BON domain protein from Novipirellula: which mutations help a small binder?

The target is a BON domain protein from Novipirellula.
Target sequence: MNENTIEQRLIKTLVRFGFPHLQVAVDSQGVAELIGSVATSDDRAFVASIASTTPGVTSVKNQLRVAKP
Starting binder sequence, a 94-residue minibinder: SDEVEEIIDEIVERAVEIINNYAPDNQERKRKRIRAFLELKVELYEEIGEELGGDEEEFLEALREFLEEDAKKIVKAYIKEIEKDKEEEEEEEE

Modelled complex:
Amino acid sequence: MNENTIEQRLIKTLVRFGFPHLQVAVDSQGVAELIGSVATSDDRAFVASIASTTPGVTSVKNQLRVAKP
Amino acid sequence: SDEVEEIIDEIVERAVEIINNYAPDNQERKRKRIRAFLELKVELYEEIGEELGGDEEEFLEALREFLEEDAKKIVKAYIKEIEKDKEEEEEEEE
Repeated sequence: MNENTIEQRLIKTLVRFGFPHLQVAVDSQGVAELIGSVATSDDRAFVASIASTTPGVTSVKNQLRVAKP
Repeated sequence: SDEVEEIIDEIVERAVEIINNYAPDNQERKRKRIRAFLELKVELYEEIGEELGGDEEEFLEALREFLEEDAKKIVKAYIKEIEKDKEEEEEEEE
């Protein structure tokens, strides 16, 4: 049950901070995978920091793309 | 409370100062984002603290430790992604 709860809390936090369209998956090892597009490099870094500080997340696989050229 | 706000202010300023060494642009945006994130964590922590009870000094000490640990992780994640983006840009420009 922990990985499903972790995943939902991470999604809720991301929505609150303006990232409702990202794909988020947290596996049984606590690895959080982030997929999708963000506007800036700063957004990408901030989203990674949210995932990294979510209780139960042990590592972050950041596959976000920066869409703004 | 005033004490919680002081704890947040101290932690935010130190975190932004460290990140600024790696990416000095958009400091105000970073400060506002990190502050808002730490404020959210305080809201969650206060809910837990009210259930557990305890006096205010014990609560503030635990809160400070909690936020300092999270701030270290925030900074680490920020720096990791900033350095990754710089490496990609340098490869293209150089």
Every structure and every outcome described here is computed by a model; no experiment has tested any of them.

Does the L40V+K41Y mutant, with two neighbouring mutations on the binder's helix 2, still hold onto the target as well as the starting design, which is the first incumbent?

Prediction: No, it holds on less well, and the incumbent stays. In the incumbent, the binder's L40 packs on target R16, while K41 hydrogen-bonds to the side chain and the backbone of target T53. In the mutant, V40 keeps R16 and adds target F17. Y41 keeps the hydrogen bond to the T53 backbone and packs on T53, losing only the bond to its side chain. Binder F37 also gains contact with T53. Most of this looks like an even trade, so the contacts do not explain the predicted loss, and the two mutations cannot be told apart here.

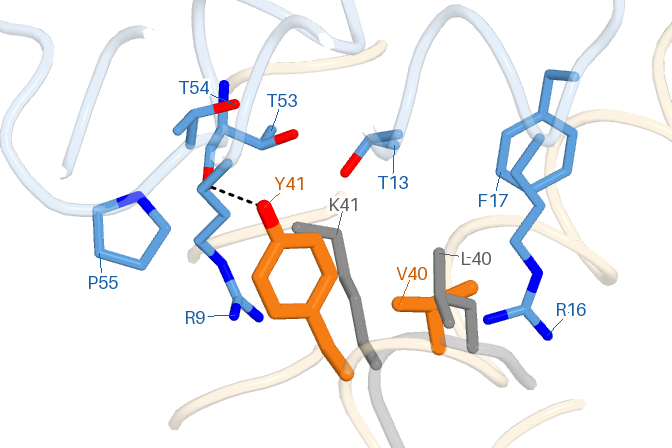
Close-up of L40V and K41Y, with the old side chains in gray, the new ones in orange and the target's residues in blue, including R16, F17 and T53. Dashes in these pictures mark polar contacts in a single prediction; a bond that most other predictions lack is treated as absent in the text.

Looking at the next mutant, would you say A36F+A77Q+E81Q, with one mutation on helix 2 and two on helix 3, makes the binder stick better to the target?

Prediction: No, it makes binding far worse, and the incumbent stays. Before the change, binder A36 packs on target F17 and A77 on target S49. E81 does more: it forms a salt bridge with target R44, hydrogen-bonds to N62, and packs on A45, A48 and N62. With all three mutations the model no longer settles on a trustworthy placement, so there are no new contacts to read. Glutamine has no charge to offer R44, which may be part of the problem, but nothing here separates the three.

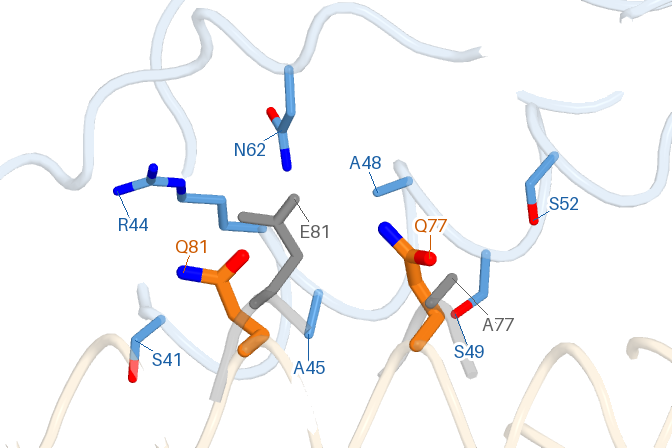
Close-up of A77Q and E81Q, with target residues R44, A45, A48, S49 and N62 among those drawn.

Classify the F37L mutant, a single mutation in the middle of helix 2, as affinity-enhancing, affinity-reducing or neutral toward the target.

Prediction: Affinity-enhancing, by a large margin. F37L is carried forward and its mutant becomes the incumbent. The binder's F37 packs on target F17, F46 and I50, and L37 packs on the same three. The differences are in its neighbours: binder K41 now also packs on target T53, while Y78 gives up its hydrogen bond and its packing with target D42 and touches S49 instead. Since the greasy contacts survive the switch, one possible reason is that the smaller leucine fits this patch with less crowding than the phenylalanine ring.

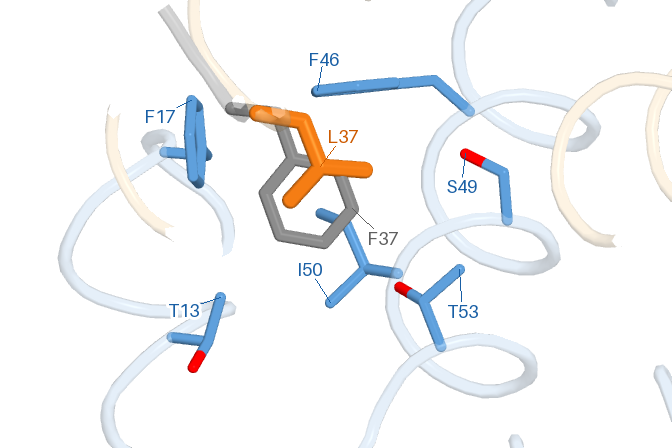
Close-up of F37L, with target residues F17, F46, S49, I50 and T53 among those drawn.

Does the binder bind the target better with A36F+Y78N+D85I, one mutation on helix 2 and two on helix 3?

Prediction: No, worse, so none of the three is kept. On helix 2, F36 packs on target F17 just as A36 did. On helix 3, the binder's Y78 had packed on target A45, F46 and S49, whereas N78 only hydrogen-bonds to S49. D85 had formed a salt bridge with target R44, whereas I85 packs on S41. Binder R33 also loses its packing on target D43. The predicted drop may reflect the lost aromatic packing, the lost charge pair, or both; the trial does not say which mutation matters most.

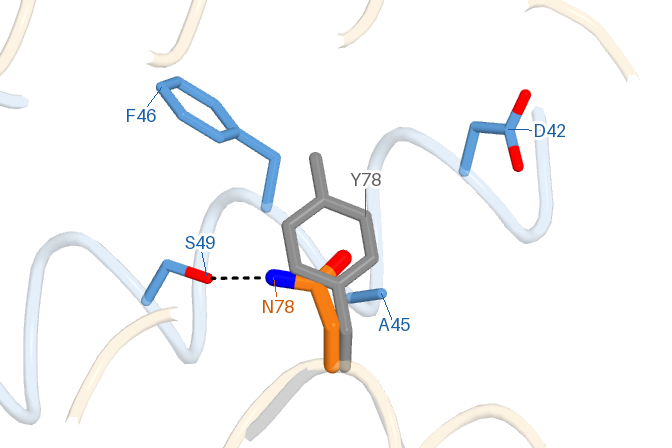
Close-up of Y78N, with target residues D42, A45, F46 and S49 drawn.

Does the A23S+A77N mutant, with one mutation in a loop and one on helix 3, still hold onto the target as well as the incumbent?

Prediction: Yes, just as well, but no better, so the incumbent stays. Position 23 has no lasting contact with the target as either alanine or serine. At position 77, the binder's alanine packs on target A48 and S49. Asparagine still packs on A48 and adds hydrogen bonds to the A48 backbone and to S49 and S52. Elsewhere, the salt bridge between binder K30 and target D42 disappears, as does E81's hydrogen bond to target N62. The new polar contacts may simply be offset by those losses.

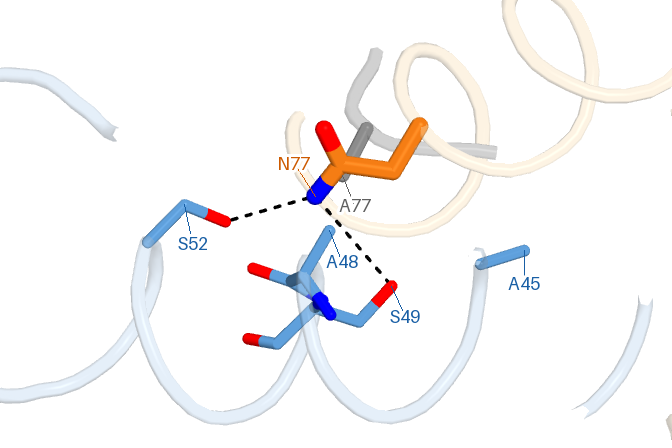
Close-up of A77N, with target residues A45, A48, S49 and S52 drawn.

And K41L+A77N+D85E, one mutation on helix 2 and two on helix 3: does this combination make the binder stick better to the target?

Prediction: Yes, it improves binding. All three mutations are carried forward, and this mutant is the new incumbent. The binder's K41 had packed on target T53 and hydrogen-bonded to it; L41 only packs there. N77 packs on target A48 and hydrogen-bonds to the A48 backbone and to S52. D85 had a salt bridge with target R44, while E85 instead packs on and hydrogen-bonds to S41. Binder K30 again loses its salt bridge with D42. A77N brought no gain when paired with A23S, so K41L, D85E or the combination may matter more, but these are not separated.

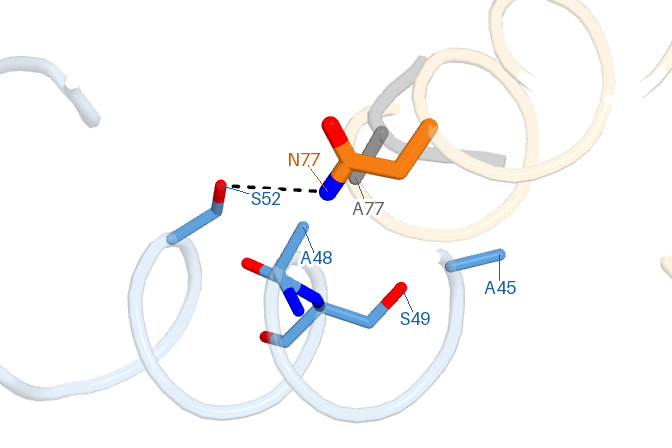
Close-up of A77N, with target residues A45, A48, S49 and S52 drawn.

Classify the R33M mutant, a single mutation on helix 2, as affinity-enhancing, affinity-reducing or neutral.

Prediction: Affinity-reducing, and strongly so; the incumbent stays. The binder's R33 forms a salt bridge with target D43 and packs on D43 and F46. Once methionine replaces it, the model cannot place the binder on the target with any certainty. Methionine can still offer a greasy surface, but it has no positive charge to answer the target's acidic D43, and that is the likeliest reason for the predicted collapse.

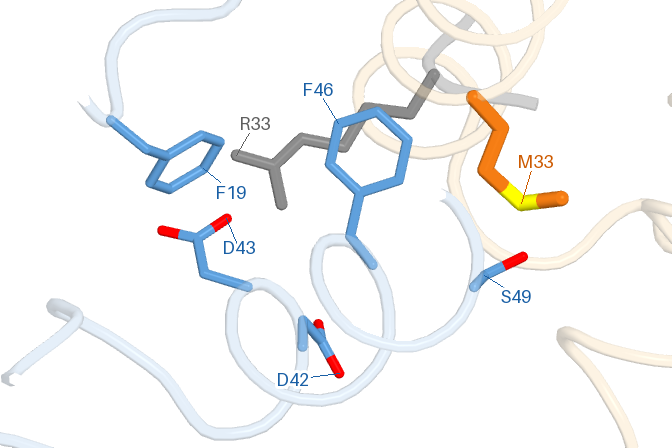
Close-up of R33M, with target residues D42, D43 and F46 among those drawn.

Does the binder bind the target better with G54L, a mutation in the loop between helices 2 and 3?

Prediction: No, far worse, and G54 is kept. This glycine has no steady contact with the target, so no interaction at the interface is directly removed. Even so, the mutant's position on the target becomes unreliable in the model. Glycine gives a chain more freedom than any other residue, so a leucine here may disturb the loop and, through it, the way the helices are presented. That is an inference, since the contacts themselves are silent.

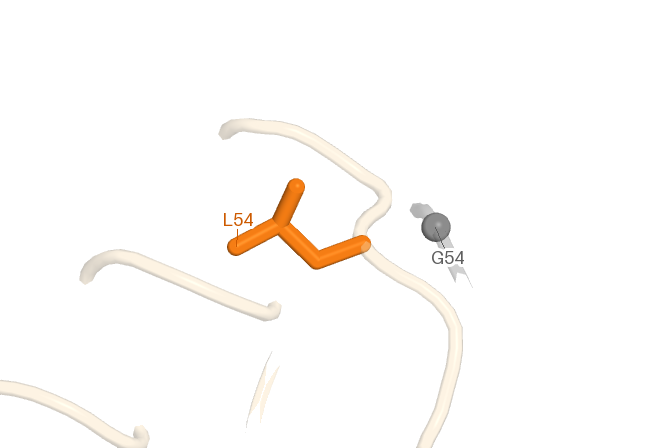
Close-up of G54L, with the mutant laid onto the earlier design's pose and no target residue near enough to be drawn.

Does the L40V mutant, this time with that helix 2 mutation alone, still hold onto the target as well as the incumbent?

Prediction: Yes, just as well, and the incumbent stays unchanged. The binder's L40 now packs on target T13, R16 and F17. V40 keeps R16 and F17 and lets go of T13. Valine is a smaller greasy side chain than leucine, which fits the shorter reach, and losing T13 appears to cost little.

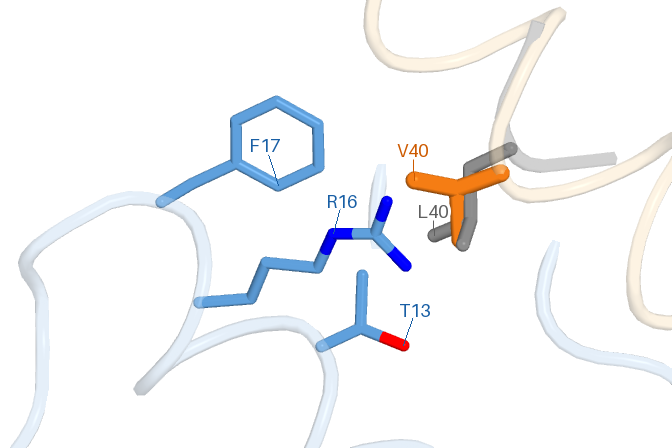
Close-up of L40V, with target residues T13, R16 and F17 drawn.

If L40V on helix 2 is joined by E68I on helix 3, does the binder stick better to the target?

Prediction: No, binding stays roughly where it was, and neither mutation is adopted. V40 again packs on target R16 and F17 without T13. Position 68 has no steady contact with the target as glutamate or as isoleucine. The result matches that of L40V alone, so swapping an acid for a greasy residue at 68 seems to add nothing noticeable in the model.

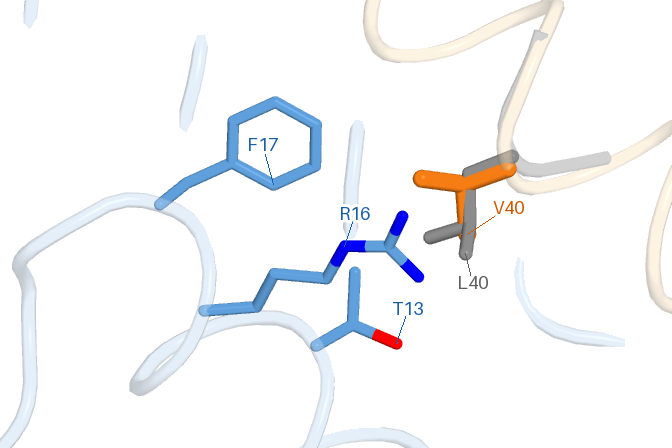
Close-up of L40V, with target residues T13, R16 and F17 drawn.

Classify the A23S+A36D mutant, with one loop mutation and one on helix 2, as affinity-enhancing, affinity-reducing or neutral.

Prediction: Affinity-enhancing. Both mutations are carried forward, and the mutant takes over as the incumbent. Position 23 still has no steady target contact. At position 36, aspartate packs on target F17 just as alanine did, and the only other listed change is that binder E81 no longer packs on target S41. The contacts therefore do not account for the gain. A23S brought no benefit alongside A77N, which hints at A36D, but neither mutation has been tried alone.

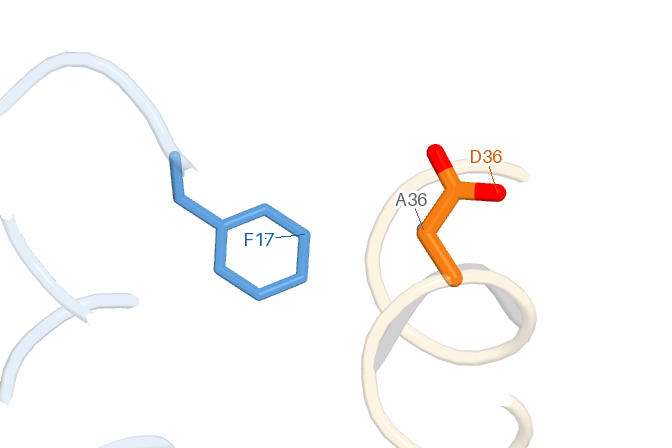
Close-up of A36D, with target residue F17 drawn.

Does the binder bind the target better with R33M+Y78F, one mutation on helix 2 and one on helix 3?

Prediction: No, far worse, and the incumbent stays. In this incumbent, binder R33 forms salt bridges with both target D42 and D43 and packs on F46. M33 still packs on all three residues, but the charge pairs are gone. F78 keeps Y78's packing on target A45 and F46 and adds D42. Binder K30 regains a salt bridge with D42, while N77 loses its hydrogen bond to the A48 backbone. With so much packing intact, the missing charge at 33 is the likeliest cause, though Y78F could contribute.

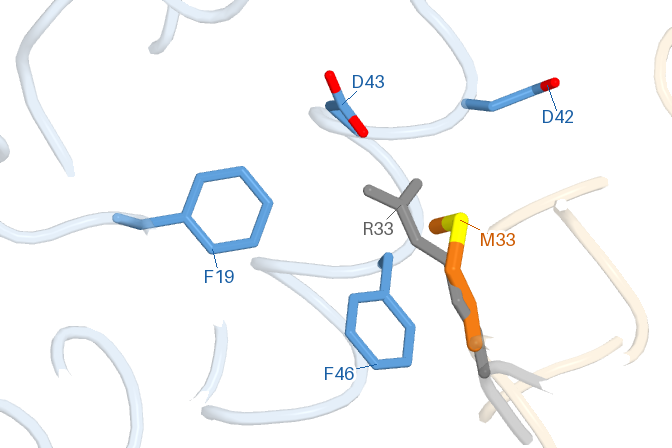
Close-up of R33M, with target residues D42, D43 and F46 among those drawn.

Does the R33M+L40V mutant, with both mutations on helix 2, still hold onto the target as well as the incumbent?

Prediction: No, it holds on far less well, so both are dropped. M33 keeps only the packing on target F46 and loses both salt bridges, to D42 and D43. V40 packs on target F17 alone, without T13 or R16. On helix 3, K73 loses target S52, I74 loses T53, and N77 loses its bond to the A48 backbone. L40V by itself was neutral in the preceding incumbent, so the loss of arginine's charge probably weighs more here.

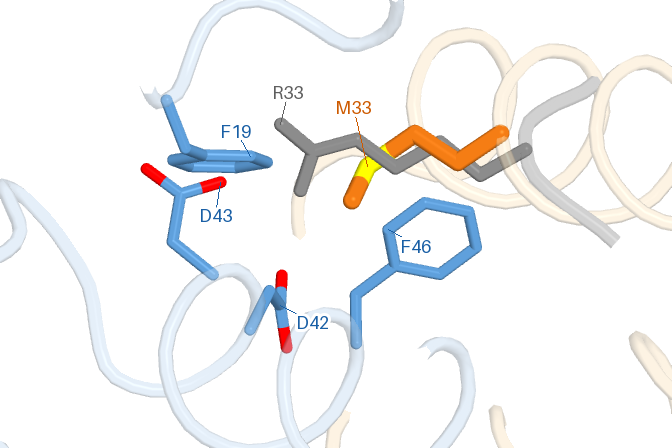
Close-up of R33M, with target residues D42, D43 and F46 among those drawn.

What about R33M+A62I+Y78F, one mutation on helix 2 and two on helix 3: does it make the binder stick better to the target?

Prediction: No, it makes binding far worse, and the incumbent stays. The binder's R33 and Y78 start with the contacts already described, to target D42, D43 and F46 and to A45 and F46 respectively, while A62 has no steady contact. The model offers no dependable arrangement for the triple mutant, so the new side chains cannot be judged one by one. Losing the positive charge at 33 again fits the result, but the effects of A62I and Y78F remain unknown.

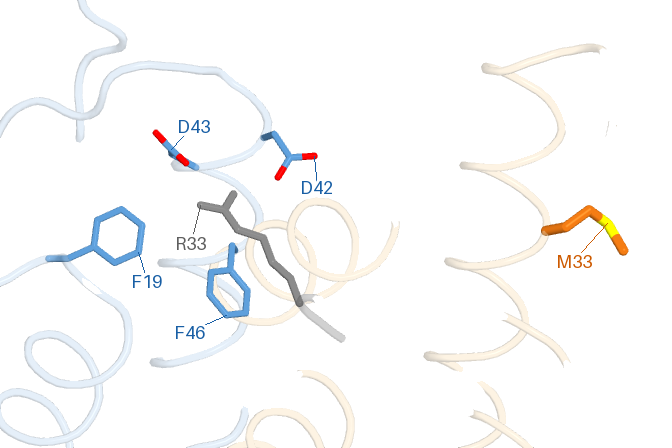
Close-up of R33M, with the mutant laid onto the earlier design's pose and target residues D42, D43 and F46 among those drawn.

Classify R33M, now the only mutation made to the incumbent, as affinity-enhancing, affinity-reducing or neutral.

Prediction: Affinity-reducing, again by a large margin, and R33 stays. With no second mutation to share the blame, the swap on helix 2 is enough to leave the modelled complex without a reliable pose. What it removes is the salt bridges to target D42 and D43 along with the packing on F46. An uncharged methionine cannot pair with two acids, which is the simplest reading of the result.

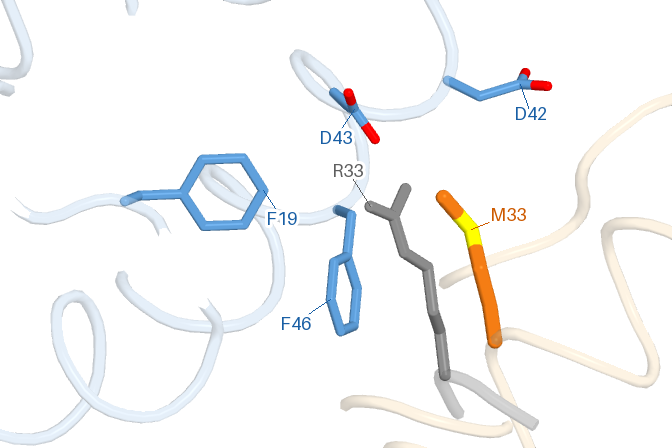
Close-up of R33M, with target residues D42, D43 and F46 among those drawn.

Does the binder bind the target better with L44I, a mutation further along helix 2?

Prediction: No, about the same, so the incumbent keeps its leucine. The binder's L44 packs on target P55. I44 does so too, and also touches target R9. Leucine and isoleucine are equally greasy and the same size, so a near-even predicted outcome is unsurprising, and the extra contact with R9 seems to bring little.

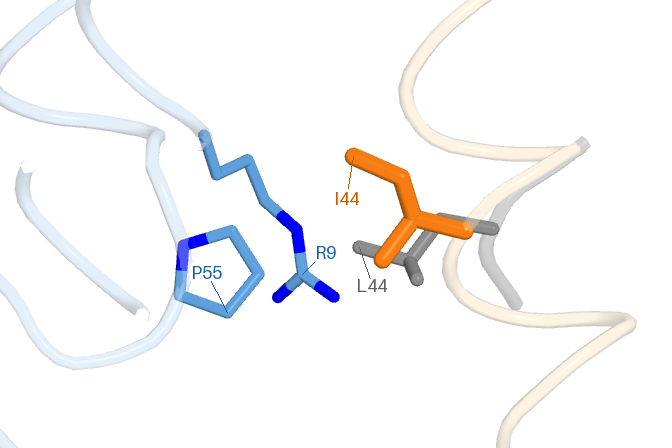
Close-up of L44I, with target residues R9 and P55 drawn.

Does the R33M+D36A mutant, with both mutations on helix 2, still hold onto the target as well as the incumbent?

Prediction: No, it holds on far less well, and the incumbent remains. D36A returns position 36 to its original alanine, while R33M removes the salt bridges to target D42 and D43. The binder's place on the target is again uncertain in the model, so it is unclear whether position 36 still meets target F17. R33M alone gives an equally severe verdict, so this trial says little about D36A.

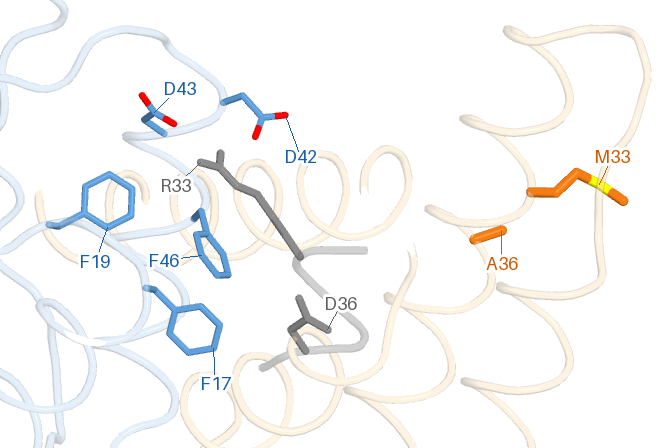
Close-up of R33M and D36A, with the mutant laid onto the earlier design's pose and target residues F17, D42, D43 and F46 among those drawn.

Which design is the overall best, and what sets it apart from the start?

Prediction: It is the A23S+A36D mutant, which also carries F37L, K41L, A77N and D85E from earlier rounds. It is predicted to bind far better than the starting design, and its modelled interface is confident.
Final binder sequence: SDEVEEIIDEIVERAVEIINNYSPDNQERKRKRIRDLLELLVELYEEIGEELGGDEEEFLEALREFLEEDAKKIVKNYIKEIEKEKEEEEEEEE

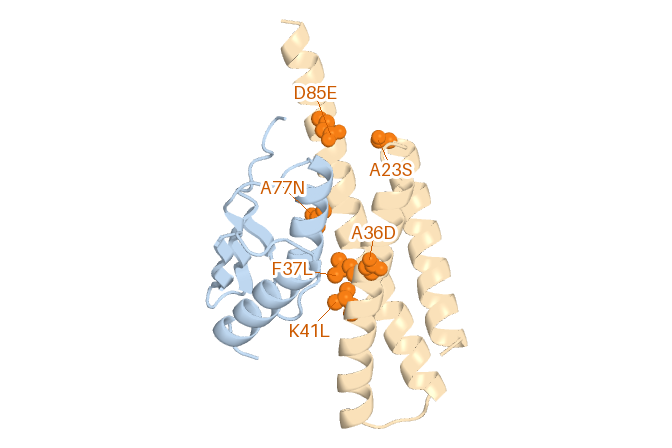
The whole final complex, with the target in pale blue, the binder in pale orange, and the side chains that differ from the start shown as orange spheres.

What does this target want from a binder?

Prediction: Above all, the model favors a positive charge facing the target's acidic pair, D42 and D43. Binder R33 supplies it, and every mutant with methionine there is predicted to be far worse, including the two in which it is the only change. R29 also pairs with D43 in the final model, but it has not been varied.

Next comes a greasy strip along helix 2. At 37, leucine is strongly favored over phenylalanine against target F17, F46 and I50. At 40, leucine and valine perform alike near R16 and F17, and at 44 leucine and isoleucine do the same against P55. At 41, leucine against T53 belongs to an improved combination, and tyrosine to a weaker one, so that preference is tentative. At 36, aspartate appears in an improved pair, while phenylalanine appears only in losing combinations; neither has been isolated.

On helix 3, an asparagine at 77 can hydrogen-bond around A48 and S52, though its own benefit is unproven. Y78 packs on A45 and F46, and replacing it with asparagine was part of a losing trio; phenylalanine was tried only beside R33M, so it remains undecided. Acidic side chains suit 81, next to R44, and 85, near S41, but the evidence for both comes from combined mutations.

The predictions advise against removing the charge at 33 and against replacing G54, even though that glycine never touches the target. Extra positive charge near target R44 also looks unwise on general grounds, since binder K84 already sits close to it, but no trial has tested that.